Nanobody variants against a bacterial HicB family protein

The target was a bacterial HicB family protein, possibly a single domain of it. Its binding site comprised one face of a helix, a short stretch of strand and the neighbouring loops. Every structure and every effect on binding described here was predicted by computation, not measured.

Target sequence: MATPEQTQAARYRYSVRWSPADGEFVASVAQFPSLSWLDSDRFRARAGIRRLVSAVLLDLAESGEPVPRL

Starting nanobody (VHH) sequence: QLQLVESGGGLVQAGGSLRLSCTASGNLFNVGWFRQGPGKEREFVASILWQQGRTYYADSVKGRFTISRDNAKNTLYLQMNSLKSEDTAVYYCAKAGPIASPELLYRPEGYNVWGKGTRVTVSS

Structure prediction before any mutation:
């Protein structure tokens, strides 16, 4: 059963692009512009950024800070 | 509320080394070191993506400084080697906000939690 943070993380807008400068895929999320996850495998990059957003959402909830709008 | 506490500053001769520590009371994500020299603005030194471990450095410190983390101790480090007099500054640990634009990660404006700083003096 997914946690509330995992469920909310799935609703944000993700993208993955190849970075010639880094020689890796760069996953990002529109609502959290400073977050990224780099990996040589496109699907691991996407999975990584999804997990990172879930961790950030949990942290924001614990501190009582608002989350970005969808 | 997240707290950041720096330590490890001191007086060192040029060519010497110091290791700074920053202990956090909460979760870290985009986190790094800034410094402010006498009469200067606060400038970027190094940062780390806590979860992935990817590191970034200012050109002025590349090859001499190493940022690292100890996840078990929730502690950020800055190993400073081959120190120069121009490295004299108050060094600050800082955490970036999750919605800051990526270019602000190299500027103080992208960071919303700061430590009190630890002074490093490099004598010639």
């Amino acid at each position: 059963m997914a946690t509330p943070e995992q469920t909310q993380a799935a609703r944000y807008r993700y993208s993955v692009r190849w970075s010639p400068a880094d020689g890796e895929f760069v996953a990002s999320v529109a609502q959290f512009p400073s977050l990224s996850w780099l990996d040589s495998d496109r699907f691991r990059a996407r999975a990584g950024i999804r997990r990172l957003v879930s961790a950030v959402l949990l942290d924001l909830a614990e501190s009582g800070e608002p989350v970005p709008r969808l | 509320q997240l707290q950041l506490v720096e330590s490890g500053g001191g007086l060192v001769q040029a060519g010497g080394s110091l290791r700074l520590s920053c202990t956090a009371s909460g979760n870290l994500f985009n986190v790094g070191w800034f410094r402010q020299g006498p009469g200067k603005e606060r400038e970027f030194v190094a940062s780390i993506l806590w979860q992935q471990g990817r590191t970034y450095y200012a050109d002025s410190v590349k090859g001499r400084f190493t940022i690292s983390r100890d996840n078990a101790k929730n502690t950020l480090y800055l190993q400073m080697n081959s120190l120069k007099s121009e490295d004299t500054a108050v060094y600050y640990c800082a955490k970036a906000g999750p919605i800051a634009s990526p270019e602000l990660l190299y500027r103080p404006e992208g960071y919303n939690v700061w430590g009190k700083g630890t002074r490093v003096t490099v004598s010639s």

Residues are numbered sequentially along each chain, not by an antibody scheme. In the starting model, binder Phe29 lay against the target helix at Leu52, Ala55, Val56 and Asp59, while binder Asn27 and Lys95 made polar contacts with that aspartate. Binder Gln51, Gln52 and Arg54 covered the target strand at Trp37 and Leu38. The binder's long CDR3 loop ran past target Pro33 and Ser34. Each candidate was made from the best design so far, called the parent, and compared with it.

1. L105N ranked worse than the starting design. Binder Leu105 had rested against target Ser34, and with asparagine there the complex could not be modelled reliably. The loss of a nonpolar contact beside the target loop may have been responsible in this background.

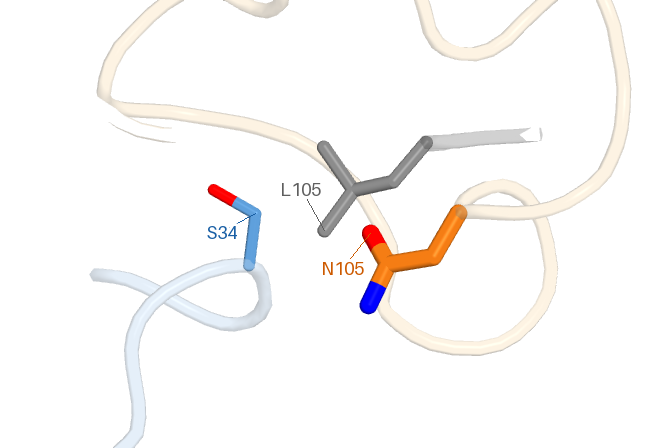
The L105N substitution near target Ser34, with the old side chain in gray, the new one in orange and the target in blue. These views use one predicted model apiece and draw its polar contacts as dashes; some don't hold up in repeat predictions, and the text doesn't count them.

2. With N27D, predicted affinity decreased. Binder Asn27 had lain against target Asp59 and hydrogen-bonded to it, whereas the candidate had no dependable pose. Aspartate has nearly the same shape but lacks the amide donor, so it probably replaced a hydrogen bond with repulsion between two acids.

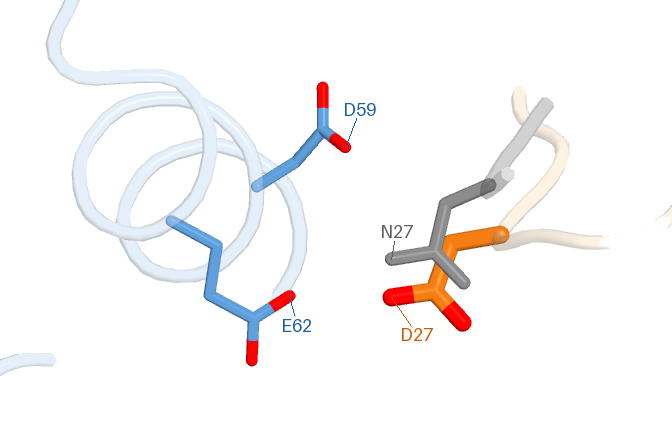
N27D, shown with target Asp59 and Glu62.

3. L49Q/S101G/L105N ranked far better and became the parent. Binder Gln49 lightly touched target Ser36, Trp37 and Leu52, where leucine had reached only Ser36. Binder Gly101, like the serine before it, grazed target Pro33, and binder Asn105 made less contact with target Ser34 than leucine had. That serine gained a backbone-to-backbone hydrogen bond with binder Pro98 and lost its side-chain bond to binder Asn30. Closer backbone pairing may have helped, but no single substitution could be credited. L105N, unfavorable alone, was compatible with a large gain in this combination.

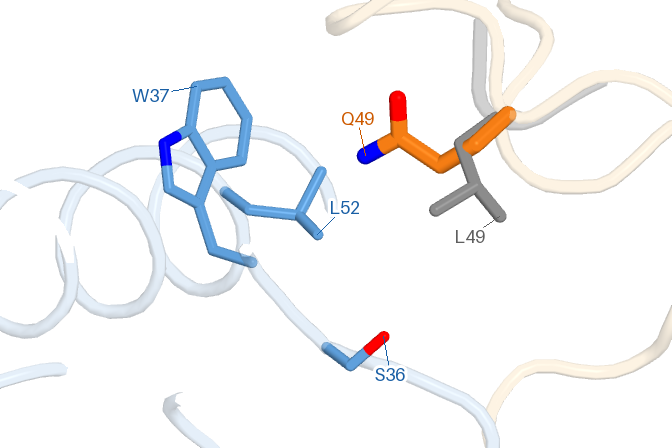
L49Q, shown with target Ser36, Trp37 and Leu52.

4. Computed binding went down with Q49N/G97H/P102E. The shorter binder Asn49 brushed only target Ser36, and binder Glu102 sat more loosely on target Pro33 than proline had. Binder His97 lay at the edge of target Ser34 and Glu65, without the backbone hydrogen bond that glycine had made to Ser34. Binder Pro98 also lost its backbone pairing with that serine, suggesting that CDR3 fitted the target loop less closely.

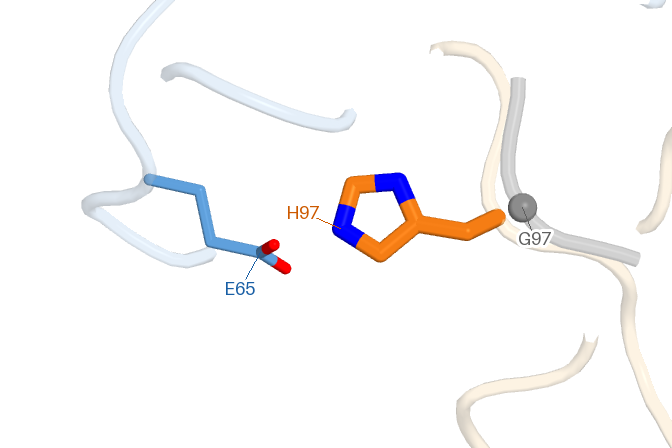
G97H, shown with target Glu65.

5. Q52F was expected to be a far weaker binder. In the parent, binder Gln52 lay against target Trp37 and hydrogen-bonded to the backbone of target Leu38. The candidate could not be placed with confidence. A phenyl ring cannot form that bond, so this part of the strand appeared to need a polar partner more than additional hydrophobic surface.

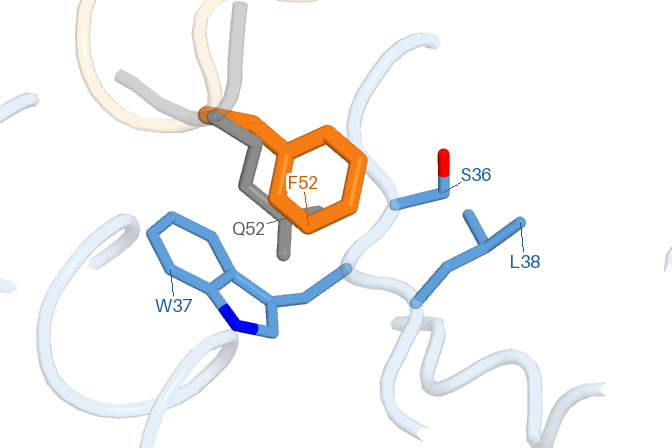
Q52F, shown with target Ser36, Trp37 and Leu38.

6. Predicted affinity increased with A96L/G97N/P98E, and all three substitutions were carried forward. Binder Leu96 settled against target Ser34, where alanine had made no consistent contact. Binder Glu98 kept proline's contacts with target Phe32 and Val56 and added target Leu35. However, binder positions 97 and 98 lost their backbone hydrogen bonds to target Ser34, and binder Lys95 lost its salt bridge to target Asp59. The added packing may have outweighed these polar losses.

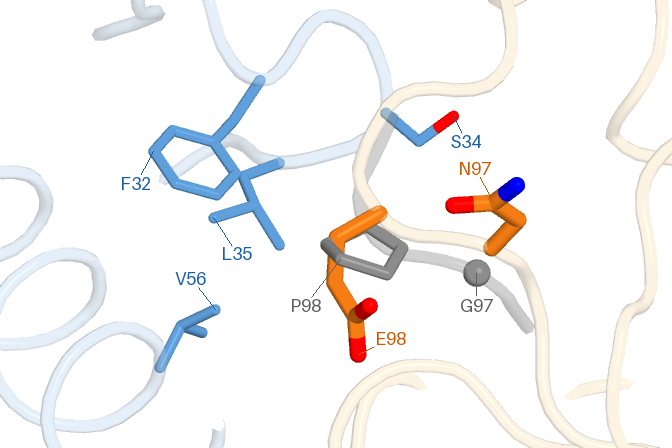
P98E and G97N, shown with target Phe32, Ser34, Leu35 and Val56.

7. G101S left computed binding essentially unchanged, and the parent was kept. Binder Gly101 had only grazed target Pro33, and the restored serine had no persistent contact. This indifference suggested that the glycine alone was unlikely to explain the gain in candidate 3.

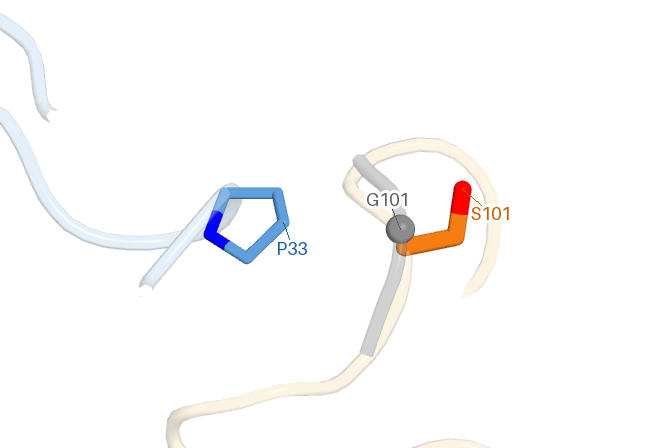
G101S, shown with target Pro33.

8. Q49R/E98P/G101P ranked about level with the parent and was not adopted. Binder Arg49 retained only a light contact with target Ser36, and binder Pro101 skimmed target Pro33 and Ser34. Binder Pro98 gave up target Val56 but recovered the backbone pairing with target Ser34. These small gains and losses may have cancelled.

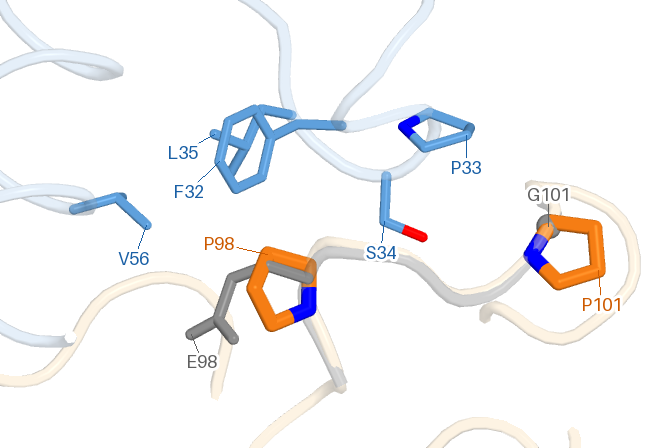
E98P and G101P, shown with target Phe32, Pro33, Ser34, Leu35 and Val56.

9. For F29L/G101T/P102G, predicted affinity decreased sharply, and no reliable complex emerged. Binder Phe29 had spanned target Leu52, Ala55, Val56 and Asp59, whereas binder Gly101 and Pro102 had only marginal contact with target Pro33. Leucine may have been too small to cover the helix face, although exchanging a rigid proline for glycine could also have loosened CDR3.

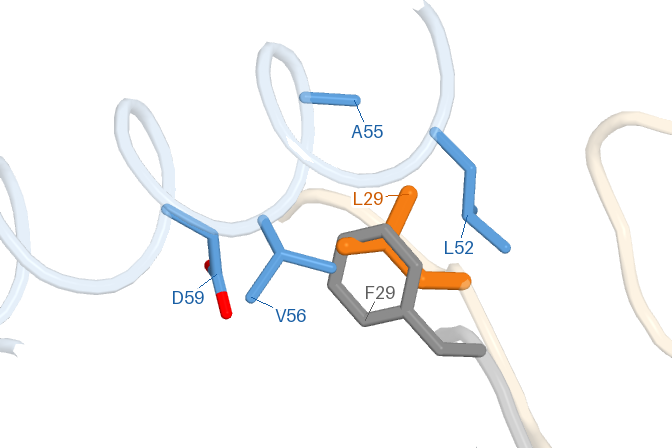
F29L, shown with target Leu52, Ala55, Val56 and Asp59.

10. N27D/R54H/N97D ranked far worse, and its position on the target was uncertain. Binder Arg54 had formed a salt bridge with target Glu24 and lain against target Leu38, roles that a shorter, mostly neutral histidine would fill poorly. N27D, already unfavorable alone, again replaced the hydrogen-bond partner of target Asp59 with an acid. N97D added further negative charge where the binder had just reached target Ser34. Several of these effects may have combined.

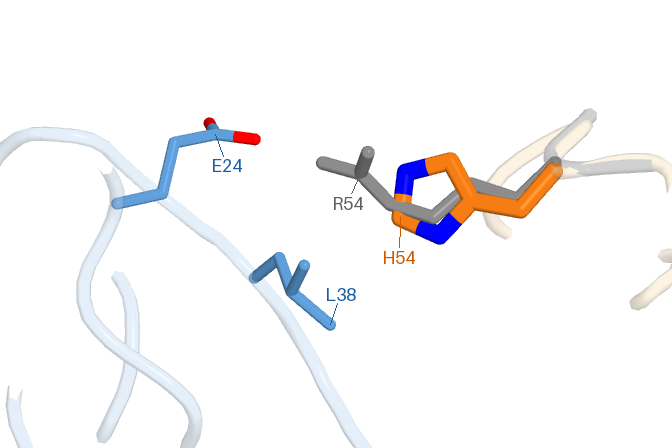
R54H, with the candidate laid onto the parent's pose and target Glu24 and Leu38 drawn.

11. N27R/E98P/N105I was expected to bind about as well as the parent, which was retained. Binder Arg27 lay along target Leu58 and Asp59 in place of the earlier hydrogen bond. Binder Pro98 kept target Val56 and made a backbone hydrogen bond to target Ser34, but no longer pressed on target Phe32 and Leu35. Binder Ile105 had no lasting contact, while the salt bridge between binder Lys95 and target Asp59 returned. One set of contacts seemed to have replaced another of similar value.

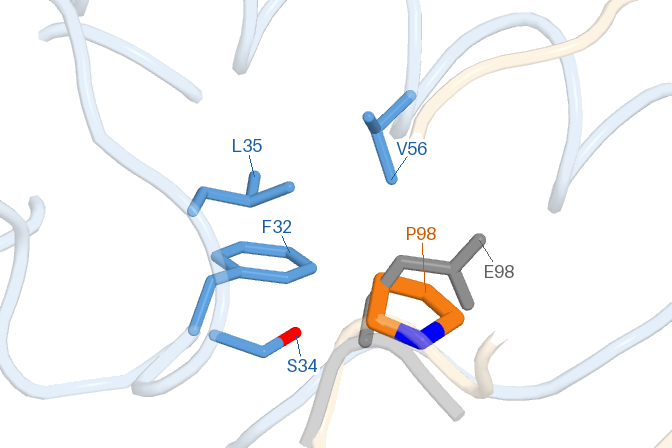
E98P, shown with target Phe32, Ser34, Leu35 and Val56.

12. With N27H/Q49I/I99V, computed binding went down. Binder His27 touched target Asp59 without a hydrogen bond, and binder Ile49 grazed only target Ser36. Binder Val99 rested on target Phe32, replacing isoleucine's scattered light contacts. Elsewhere, binder Phe29 lost target Leu52, and binder Asn30 lost its bond to the backbone of target Ser34. New hydrogen bonds from binder Gly101 and Asn105 to that serine apparently did not compensate.

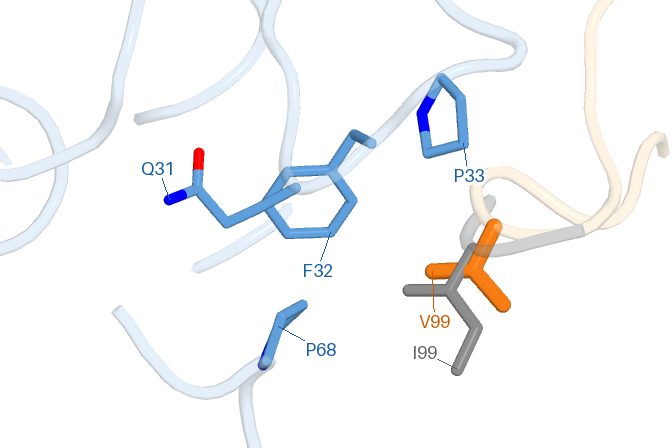
I99V, shown with target Gln31, Phe32, Pro33 and Pro68.

13. Predicted affinity held steady with N27K/F29W/I99W, so the parent stayed. Binder Trp29 covered the same helix residues as phenylalanine, consistent with this surface accepting a large aromatic ring. Binder Lys27 lay against target Asp59 without asparagine's hydrogen bond. Binder Trp99 spread over target Phe32, Pro66, Val67 and Pro68, while binder Glu98 lost target Val56. The broader loop contact brought no net benefit in this combination.

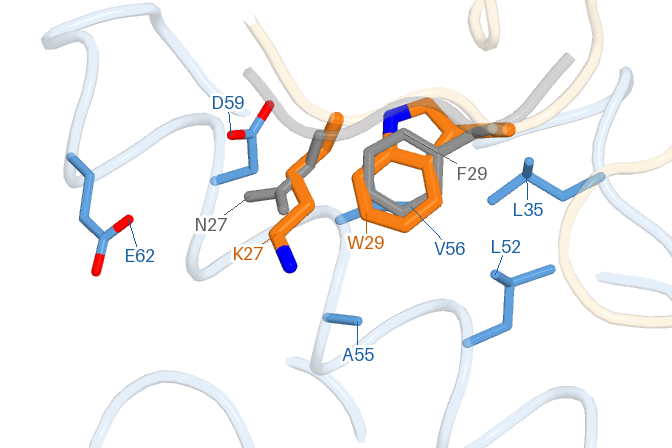
F29W and N27K, shown with target Leu35, Leu52, Ala55, Val56, Asp59 and Glu62.

14. F29D/R54A/N105D was expected to be a much weaker binder and yielded no trustworthy pose. In the parent's arrangement, binder Asp29 would put a charge on the largely nonpolar helix face, next to target Asp59. Binder Ala54 could not replace arginine's contacts with target Glu24 and Leu38. Either change seemed a likelier cause than N105D, at a position that had only brushed target Ser34.

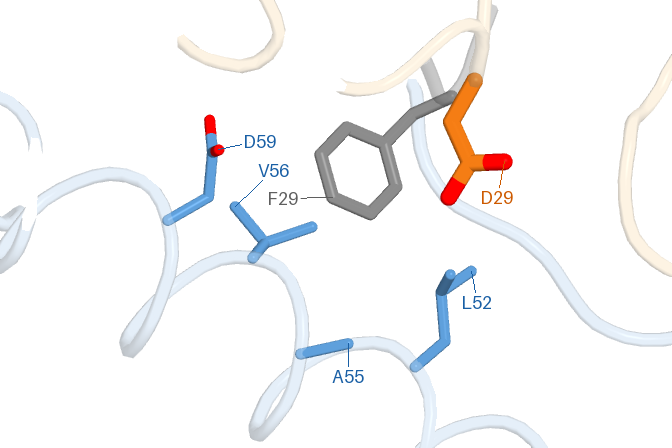
F29D, with the candidate laid onto the parent's pose and target Leu52, Ala55, Val56 and Asp59 drawn.

15. Computed binding went down steeply with Q52Y/I99E/N105D, and the nanobody adopted a different pose. Binder Tyr52 lay on target Leu52 and Ala55, away from the strand that glutamine had held. Binder Glu99 met target Phe43 but sat near the like charge of target Asp41, and binder Asp105 formed a salt bridge with target Arg51. As in candidate 5, an aromatic ring at binder position 52 accompanied a large loss, although here the new acids may have contributed.

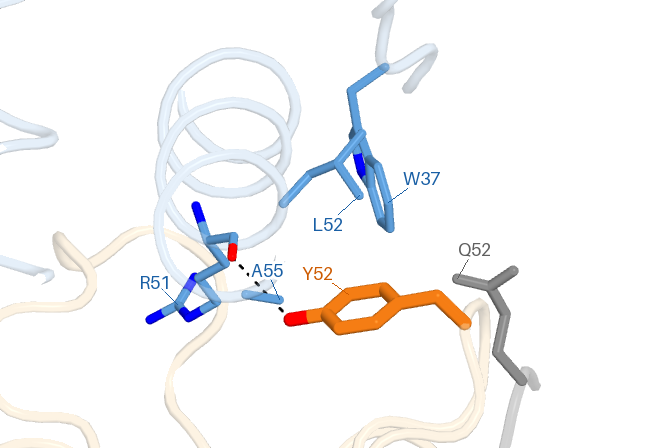
Q52Y, with the parent laid onto the candidate's pose and target Trp37, Arg51, Leu52 and Ala55 drawn.

16. A100I ranked better and became the parent. Its own contacts did not explain the gain: binder Ala100 had lightly touched target Pro33 and Ser34, and isoleucine only grazed Ser34. Elsewhere, binder Arg54 gained a hydrogen bond to the backbone of target Ser36, and binder Ile99 closed onto target Pro68. The branched side chain may have acted indirectly by adjusting how the nanobody sat, even though binder Glu98 came near the like charge of target Asp59.

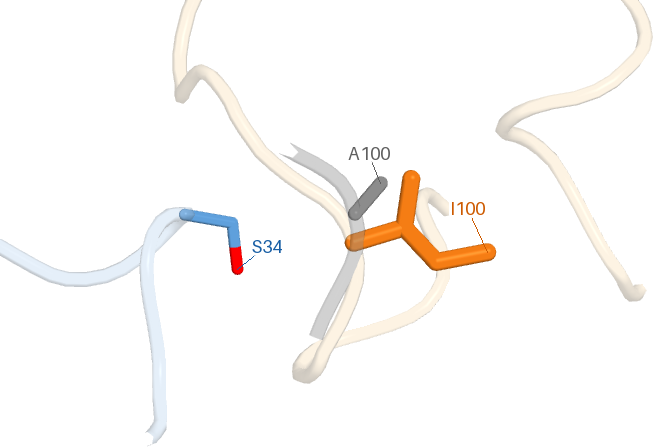
A100I, shown with target Ser34.

17. Predicted affinity decreased greatly with R54Y/N97L/G101R, for which no convincing complex was obtained. Binder Arg54 had hydrogen-bonded to both the backbone and side chain of target Ser36 while lying against target Leu38. Binder Asn97 and Gly101 had made only glancing contacts with the target loop. Tyrosine probably could not reproduce arginine's bonds, though the changes in CDR3 may also have interfered.

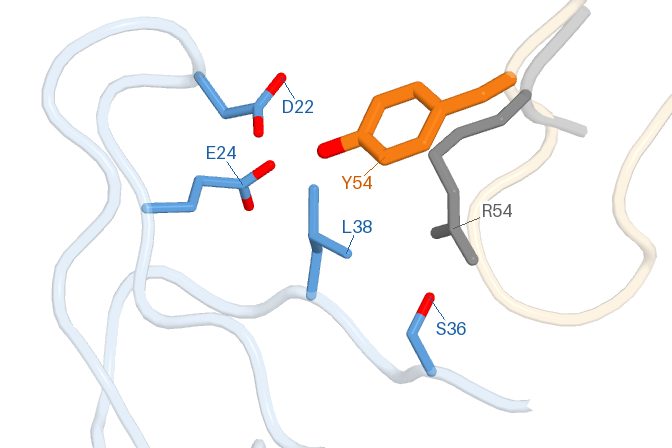
R54Y, with the candidate laid onto the parent's pose and target Asp22, Glu24, Ser36 and Leu38 drawn.

The best design was candidate 16, which carried L49Q/A96L/G97N/P98E/A100I/S101G/L105N relative to the start. It ranked far better than the starting design, and its interface was predicted with confidence.

Final sequence: QLQLVESGGGLVQAGGSLRLSCTASGNLFNVGWFRQGPGKEREFVASIQWQQGRTYYADSVKGRFTISRDNAKNTLYLQMNSLKSEDTAVYYCAKLNEIIGPELNYRPEGYNVWGKGTRVTVSS

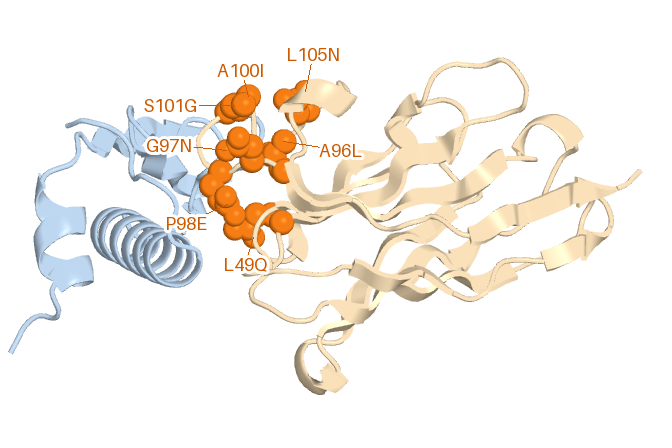
The final complex, with the target in pale blue, the binder in pale orange and the side chains that differ from the start as orange spheres.

On the target helix, the predictions favored a large aromatic residue at binder position 29, covering target Leu52, Ala55 and Val56. Phenylalanine and tryptophan both fitted, whereas candidates containing leucine or aspartate ranked far worse, always alongside other substitutions. Opposite target Asp59, binder position 27 suited a hydrogen-bonding asparagine, and arginine or lysine was tolerated in combination.

Along the target strand, the predictions favored long polar side chains that could both pack and form hydrogen bonds. Binder Gln52, on target Trp37 and the Leu38 backbone, had the most direct support. Binder Arg54 engaged target Ser36 and Leu38, and every candidate lacking it ranked far worse, although it was never replaced alone. Binder Asn30, Gln51 and Glu103 also contacted the target in the final model but were not varied.

At the target loop around Phe32 and Ser34, the favored CDR3 combined nonpolar Leu96, Ile99 and Ile100 with a backbone hydrogen bond from binder position 98 to target Ser34. Only the benefit of Ile100 was isolated. Binder position 98 accepted glutamate or proline, and position 101 accepted glycine or serine. The predictions argued against acids at binder positions 27 and 29, an aromatic ring at position 52, and giving up the arginine at position 54.